Shaping a minibinder for a DUF1488 family protein

The target is a DUF1488 family protein from Bradyrhizobium: MSASSKLPLSPDPSGEFEQAAPEAILFAMFDGDDRIACRVDWSALRDRAIADGTDPNDLAGTFKRHRATIEQIASEQFDAGTEMPTVWSGTPAAPWGERSSSP

The starting binder has 72 residues: SKEKEKQLKEYQNMLKAAQERYKELKEEIKKNKEPPSKSKYRMTKKGYLIFVKKVVKQRIEWLKRKIKELKQ

Co-folded model of the target and the binder:
């Protein structure tokens, strides 16, 4: 882990995001003054909506409900060296999903 | 059917909104005098707006295709 990447990315205070094609959400995070483009794909949002029991087609609503977790995952990808963080259903989901705490 | 007409109207509204967003991005880019991004992954506001404009254009084209499919 490099010393230059130890700080987590900051959220965009505007709360803005863009719907993209194929279906996905694009949003910015910040490393100081630098804007870092981040993306979460339909597959991750749909899977989360199904797990929540909410509408899997409402990508914007699911994103808004889980934005903080998505941003944490994106920040971890950035710290690991991913230049443009991209969250999809294959992304390691420790802060995202519930791991059973039952031994 | 009534479900098809509802879906078509929704896509048409989304297309109109995306086209308006595209115009806003064009204007924001023109007004922004910041230097270009120092790298393609660490962007100034102008660089990010240019990137977002490409994304919105792709969404516009996707919506046009969905609308065409529903009209067939």
């Amino acid at each position: 882990m490099s010393a230059s990447s130890k700080l987590p990315l900051s959220p965009d205070p505007s709360g803005e995001f863009e719907q993209a094609a194929p279906e996905a959400i694009l949003f910015a995070m910040f490393d100081g003054d630098d804007r870092i483009a981040c993306r979460v794909d339909w597959s991750a949002l749909r899977d989360r909506a199904i797990a929540d029991g909410t509408d899997p087609n409402d990508l914007a609503g699911t994103f808004k409900r889980h934005r903080a977790t998505i941003e944490q995952i994106a920040s971890e990808q950035f710290d690991a060296g991913t230049e443009m963080p991209t969250v999809w259903s294959g992304t390691p989901a420790a802060p995202w999903g519930e791991r059973s705490s039952s031994p | 059917s009534k479900e098809k007409e509802k879906q078509l109207k929704e896509y048409q509204n989304m297309l109109k909104a995306a086209q308006e967003r595209y115009k806003e991005l064009k204007e924001e880019i023109k007004k922004n005098k910041e230097p270009p991004s120092k790298s393609k992954y660490r962007m100034t506001k102008k660089g990010y707006l240019i990137f977002v404009k490409k994304v919105v254009k792709q969404r516009i084209e996707w919506l046009k295709r969905k609308i065409k499919e529903l009209k067939q």

The site consists mostly of target strands and neighboring loops. The binder's second helix lays Tyr48, Phe51 and Val55 across a nonpolar patch formed by target Ala20, Leu26, Ala28 and Ala37. In the binder's loop, Arg42 pairs with target Asp31 and Asp34, while Arg21 in its first helix pairs with target Glu18. All structures and outcomes here are computed predictions, not laboratory measurements.

Round 1 applies Arg21Glu/Thr44Tyr/Tyr48Phe to the starting binder, our first working design, and predicted binding is greatly reduced. No reliable pose emerges. Plausibly, Glu21 repels target Glu18, and Phe48 lacks the hydroxyl that bonds to the backbone of target Ala28.

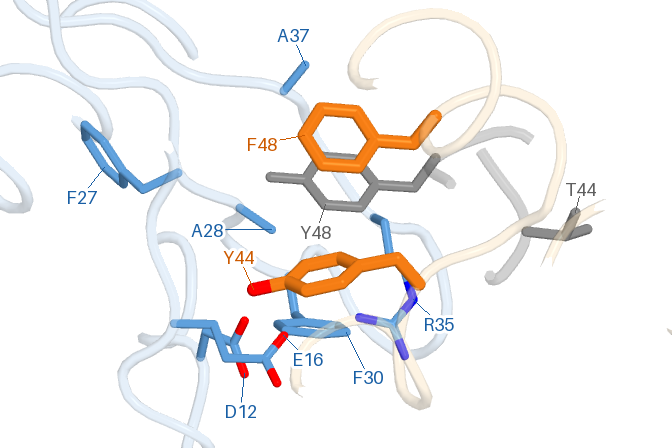
Tyr48Phe and Thr44Tyr are overlaid on the earlier pose near target Ala28 and Arg35, with old side chains gray, new ones orange and target residues blue. Only one of the repeated predictions is pictured each time, with dashes for its possible hydrogen bonds; the description keeps to bonds found in a majority of the models.

Round 2, Tyr41His/Val52Trp/Arg59Gln, is far inferior by the score. The original residues touch target Glu83, Glu18 and Gln19, respectively. Tryptophan may be too bulky, but the variant's placement is too uncertain to tell.

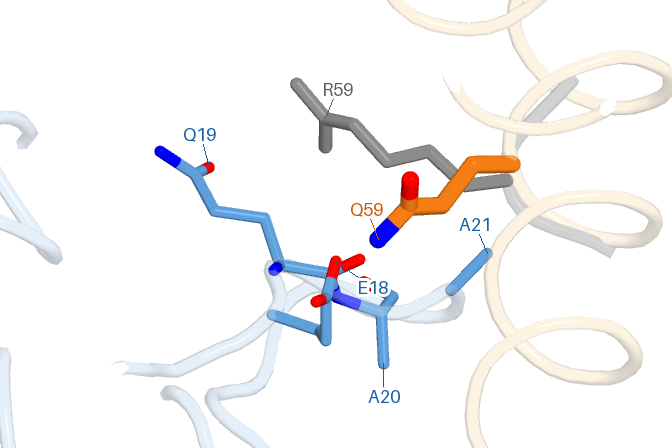
Arg59Gln is overlaid on the earlier pose near target Glu18 and Gln19.

Round 3, Val52Leu/Lys54Glu/Leu63Tyr, is expected to give a stronger binder. Leu52 still rests against target Glu18, Tyr63 grazes target Gln19, and position 54 makes no lasting contact. Binder Arg21 and Val56 now also pack against Glu18, and Arg59 forms a salt bridge with it, suggesting a closer fit there. All three replacements enter the working design.

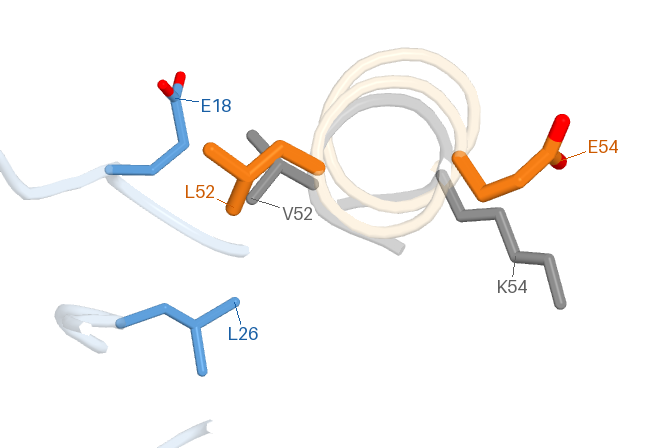
Val52Leu and Lys54Glu appear with target Glu18 and Leu26.

In round 4, Arg42Tyr/Leu52Ile/Val55Ile sharply reduces predicted binding. The pose is unreliable, but tyrosine cannot keep the salt bridges to target Asp31 and Asp34, and the isoleucines may fit poorly.

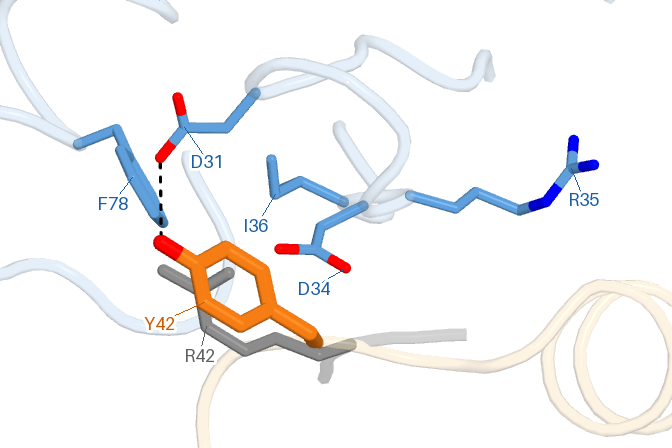
Arg42Tyr appears with target Asp31 and Asp34.

Round 5 makes the single replacement Arg59Asn, and predicted binding is improved. Arginine pairs with target Glu18 and bonds to the backbone of target Gln19. Asparagine gives up the salt bridge but hydrogen-bonds to the backbone of both Gln19 and Ala21. Its short amide seems well matched to this exposed stretch of main chain, and it joins the working design.

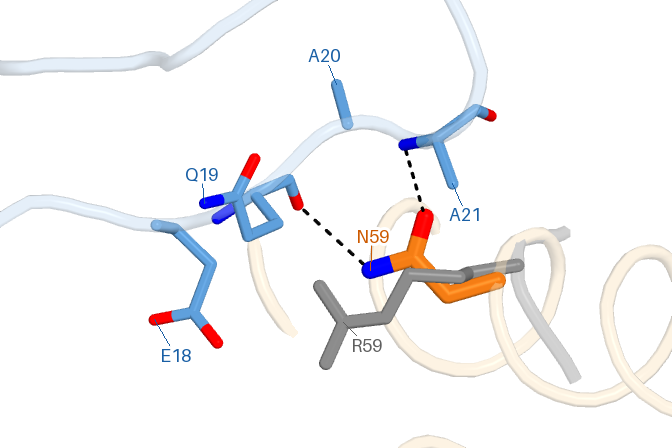
Arg59Asn appears with target Glu18, Gln19 and Ala21.

Round 6, Arg42Lys/Lys45Thr/Val55Ala, is expected to give a much weaker binder. Lys42 keeps the salt bridge to target Asp34 but loses Asp31, and Ala55 only skims target Ala20 and Leu26. These losses apparently outweigh a hydrogen bond from Thr45 to target Arg35 and some new packing elsewhere.

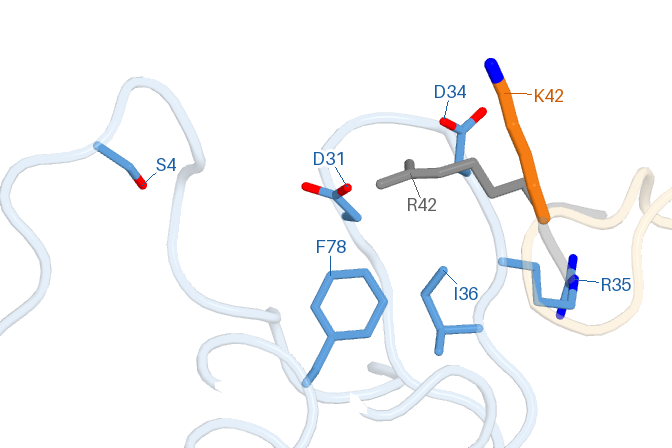
Arg42Lys appears with target Asp31 and Asp34.

Round 7, Met43Val/Tyr48Ile/Asn59Ser, is far inferior by the score and yields no trustworthy pose. Isoleucine removes the ring that covers target Ala28, Arg35 and Ala37, and serine may be too short to reproduce asparagine's hydrogen bonds.

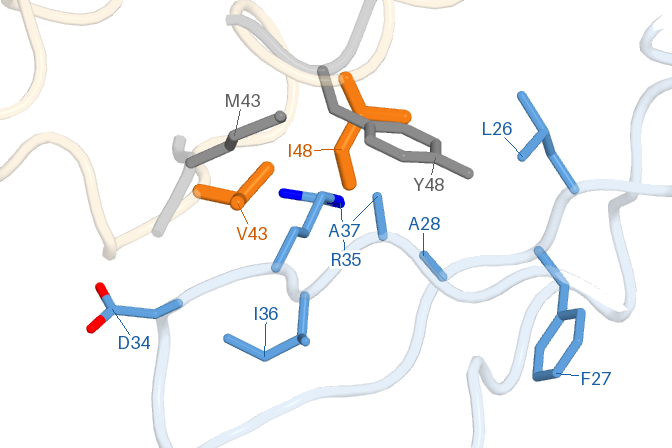
Tyr48Ile and Met43Val are overlaid on the earlier pose near target Ala28, Arg35 and Ala37.

With Tyr41Met/Arg42Gln/Phe51Trp in round 8, predicted binding is greatly reduced. Met41 loses touch with target Glu83, and Gln42 forfeits the salt bridges to the target aspartates. Trp51 retains target Leu26 and Ala37 and reaches Met84, so the loop replacements are the likelier cause.

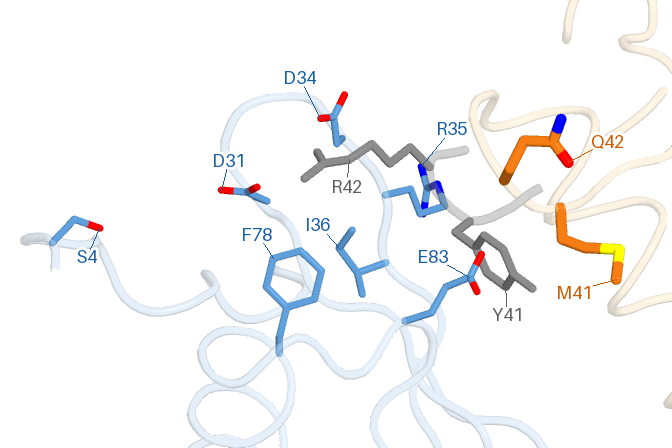
Arg42Gln and Tyr41Met appear with target Asp31, Asp34 and Glu83.

Round 9, Arg21Gln/Tyr41Asn/Asn59His, is expected to give a far weaker binder. It cannot be placed reliably. Gln21 lacks the charge to pair with target Glu18, and histidine may not fit the backbone site that Asn59 uses.

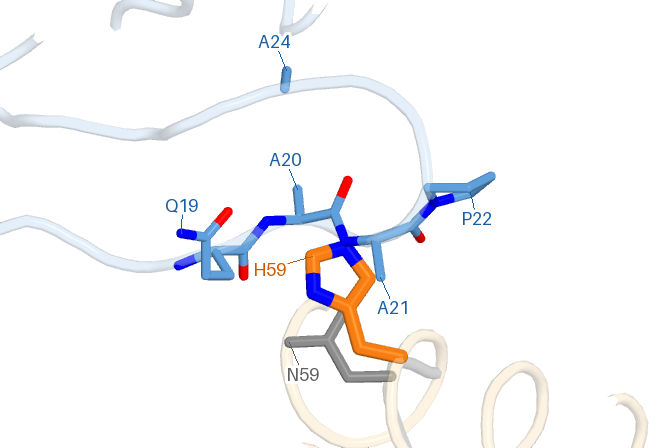
Asn59His is overlaid on the earlier pose near target Gln19 and Ala21.

Round 10 brings Tyr41Arg/Arg42Ala/Thr44Ile, which is far inferior by the score. Alanine cannot pair with target Asp31 and Asp34, and an arginine one position earlier seems not to compensate, although the new contacts are uncertain.

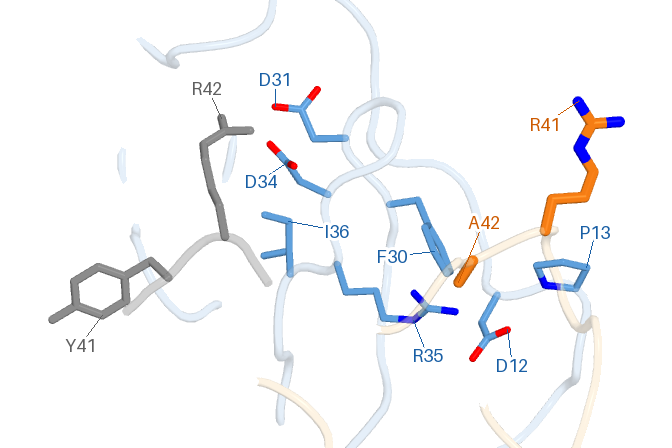
Arg42Ala and Tyr41Arg are overlaid on the earlier pose near target Asp31 and Asp34.

In round 11, Tyr48Arg alone greatly reduces predicted binding and leaves no dependable pose. Tyrosine both covers target Ala28, Arg35 and Ala37 and bonds to the Ala28 backbone. Arginine probably packs less well on that flat surface, and would bring a positive charge near target Arg35.

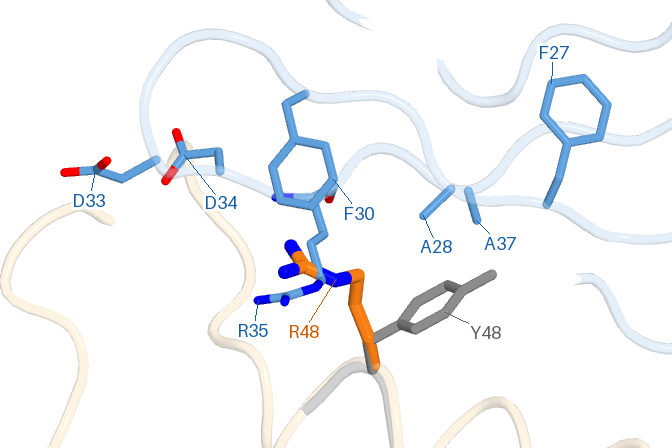
Tyr48Arg is overlaid on the earlier pose near target Ala28, Arg35 and Ala37.

Round 12, Arg42Lys/Phe51Ala/Asn59Leu, is expected to give a much weaker binder, with its placement unresolved. Each replacement could contribute: lysine has less reach toward the target aspartates, alanine uncovers target Leu26 and Ala37, and leucine's side chain cannot hydrogen-bond.

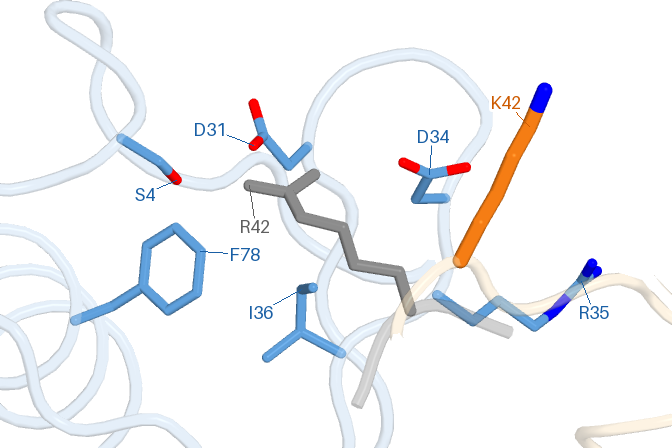
Arg42Lys is overlaid on the earlier pose near target Asp31 and Asp34.

Round 13, Met43Leu/Leu52Ser/Trp62Tyr, leaves predicted binding about unchanged. Leu43 preserves the main-chain hydrogen bond to target Arg35, and Tyr62 lies against target Ala21 and Pro22 as tryptophan does. Ser52 only brushes target Glu18 and Leu26. None of these replacements is carried into the next round.

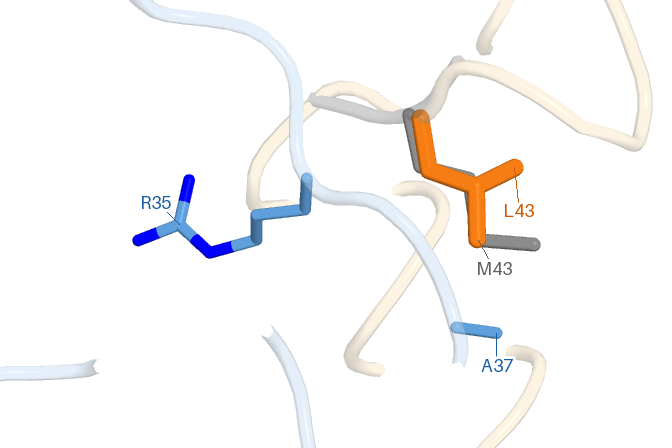
Met43Leu appears with target Arg35 and Ala37.

Round 14, Arg21Lys/Thr44Leu/Tyr63His, is far inferior by the score. In the working design, Arg21 pairs with target Glu18, Thr44 grazes target Arg35, and Tyr63 rests on target Ala21. Without a credible new pose, the contacts cannot show which change matters.

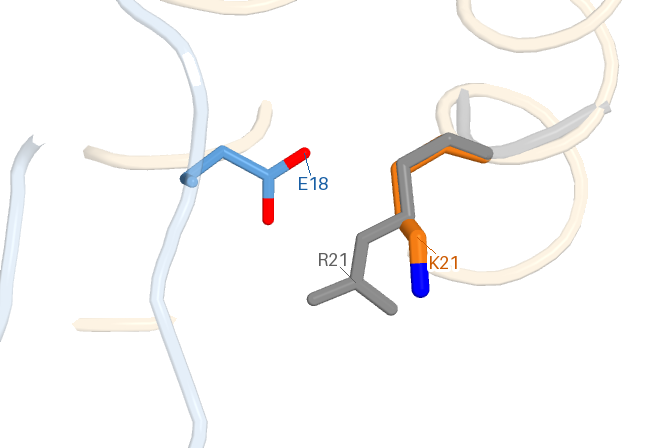
Arg21Lys is overlaid on the earlier pose near target Glu18.

In round 15, Tyr41Glu/Val55Phe/Val56His greatly reduces predicted binding. The valines sit against target Ala20, Leu26 and Glu18, so larger rings may push the helix away, though no firm pose confirms this.

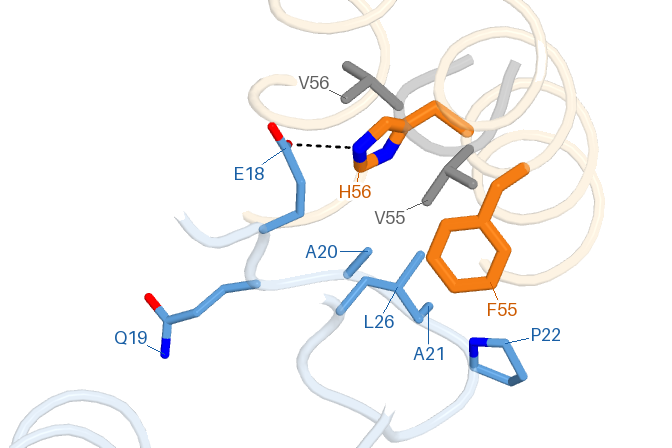
Val55Phe and Val56His appear with target Glu18, Ala20 and Leu26.

Round 16 tries Tyr41Asp, and predicted binding is essentially unchanged. Aspartate still lies against target Glu83 despite their like charges, suggesting that the aromatic ring contributes little. The working design keeps Tyr41.

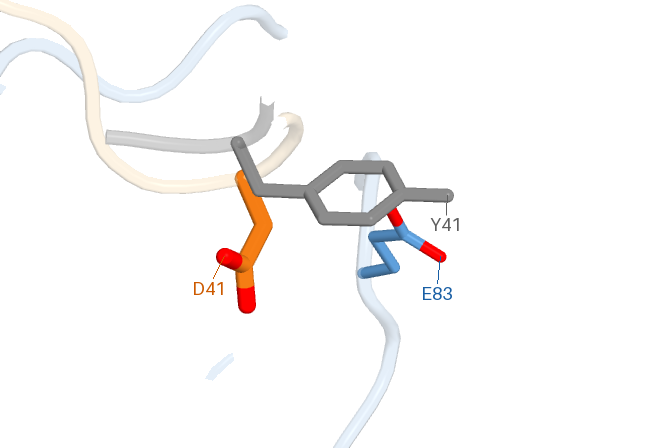
Tyr41Asp appears with target Glu83.

Round 17, Arg42Gln, is expected to give a weaker binder. The salt bridges to target Asp31 and Asp34 give way to faint contact with Asp34 and Arg35, and binder Lys45 now sits near the like charge of target Arg35. This isolates the value of Arg42. The larger loss in round 8 suggests that Tyr41Met, Phe51Trp or both add a cost there.

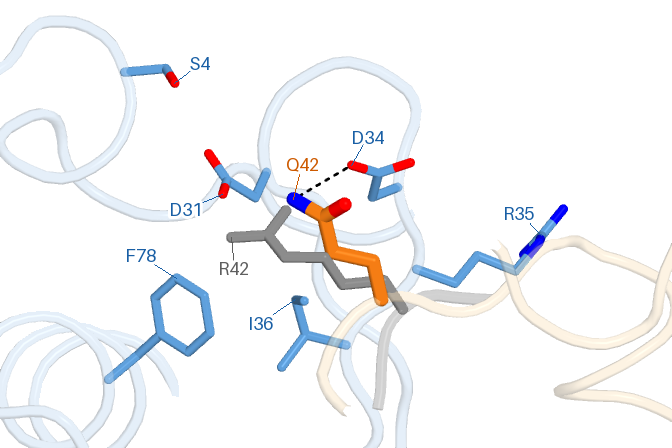
Arg42Gln appears with target Asp31, Asp34 and Arg35.

Round 18, Met43Leu/Gln58Gly/Trp62Tyr, is superior by the score and is kept. Leu43 holds the main-chain bond to target Arg35 and now also packs against it. Tyr62 still covers target Ala21 and Pro22, while position 58 has no lasting contact before or after. Round 13 shares Leu43 and Tyr62, so the difference could come from retaining Leu52, introducing Gly58, or both.

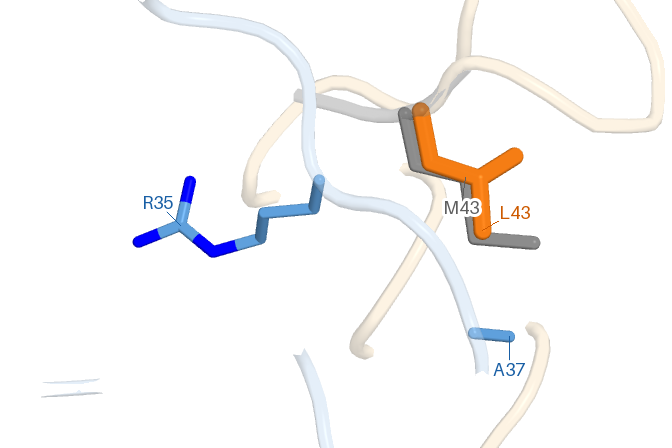
Met43Leu appears with target Arg35 and Ala37.

The best design carries Met43Leu/Val52Leu/Lys54Glu/Gln58Gly/Arg59Asn/Trp62Tyr/Leu63Tyr. Its interface is modelled with confidence, and it is expected to be a far stronger binder than the start: SKEKEKQLKEYQNMLKAAQERYKELKEEIKKNKEPPSKSKYRLTKKGYLIFLKEVVKGNIEYYKRKIKELKQ

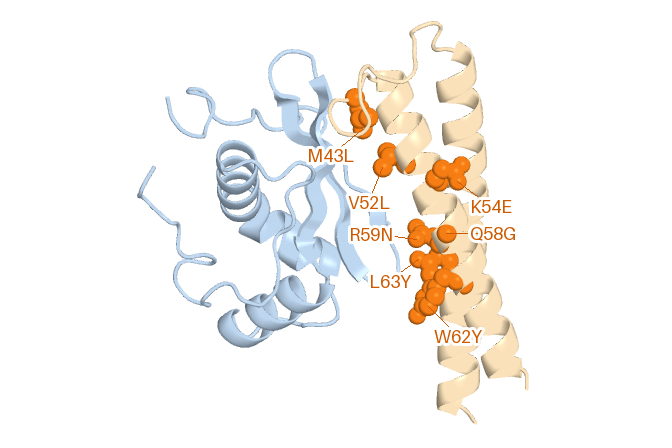
The final complex shows the target in pale blue and the binder in pale orange, with side chains that differ from the start as orange spheres.

For this target, the predictions most clearly favor three binder residues, each tested alone. Tyr48 supplies a ring and a hydroxyl at target Ala28, Arg42 spans target Asp31 and Asp34, and Asn59 offers a short amide to the backbone of target Gln19 and Ala21.

Combined replacements give less direct support for Arg21 facing target Glu18, Phe51 over target Leu26 and Ala37, and medium-sized aliphatic side chains at binder positions 52, 55 and 56. Binder position 43 accepts methionine or leucine while its backbone bonds to target Arg35, position 62 accepts tryptophan or tyrosine, and position 41 tolerates aspartate. The predictions argue against neutralizing Arg42 or putting arginine at 48 and, more tentatively, against shrinking or enlarging the residues that cover the target's nonpolar patch.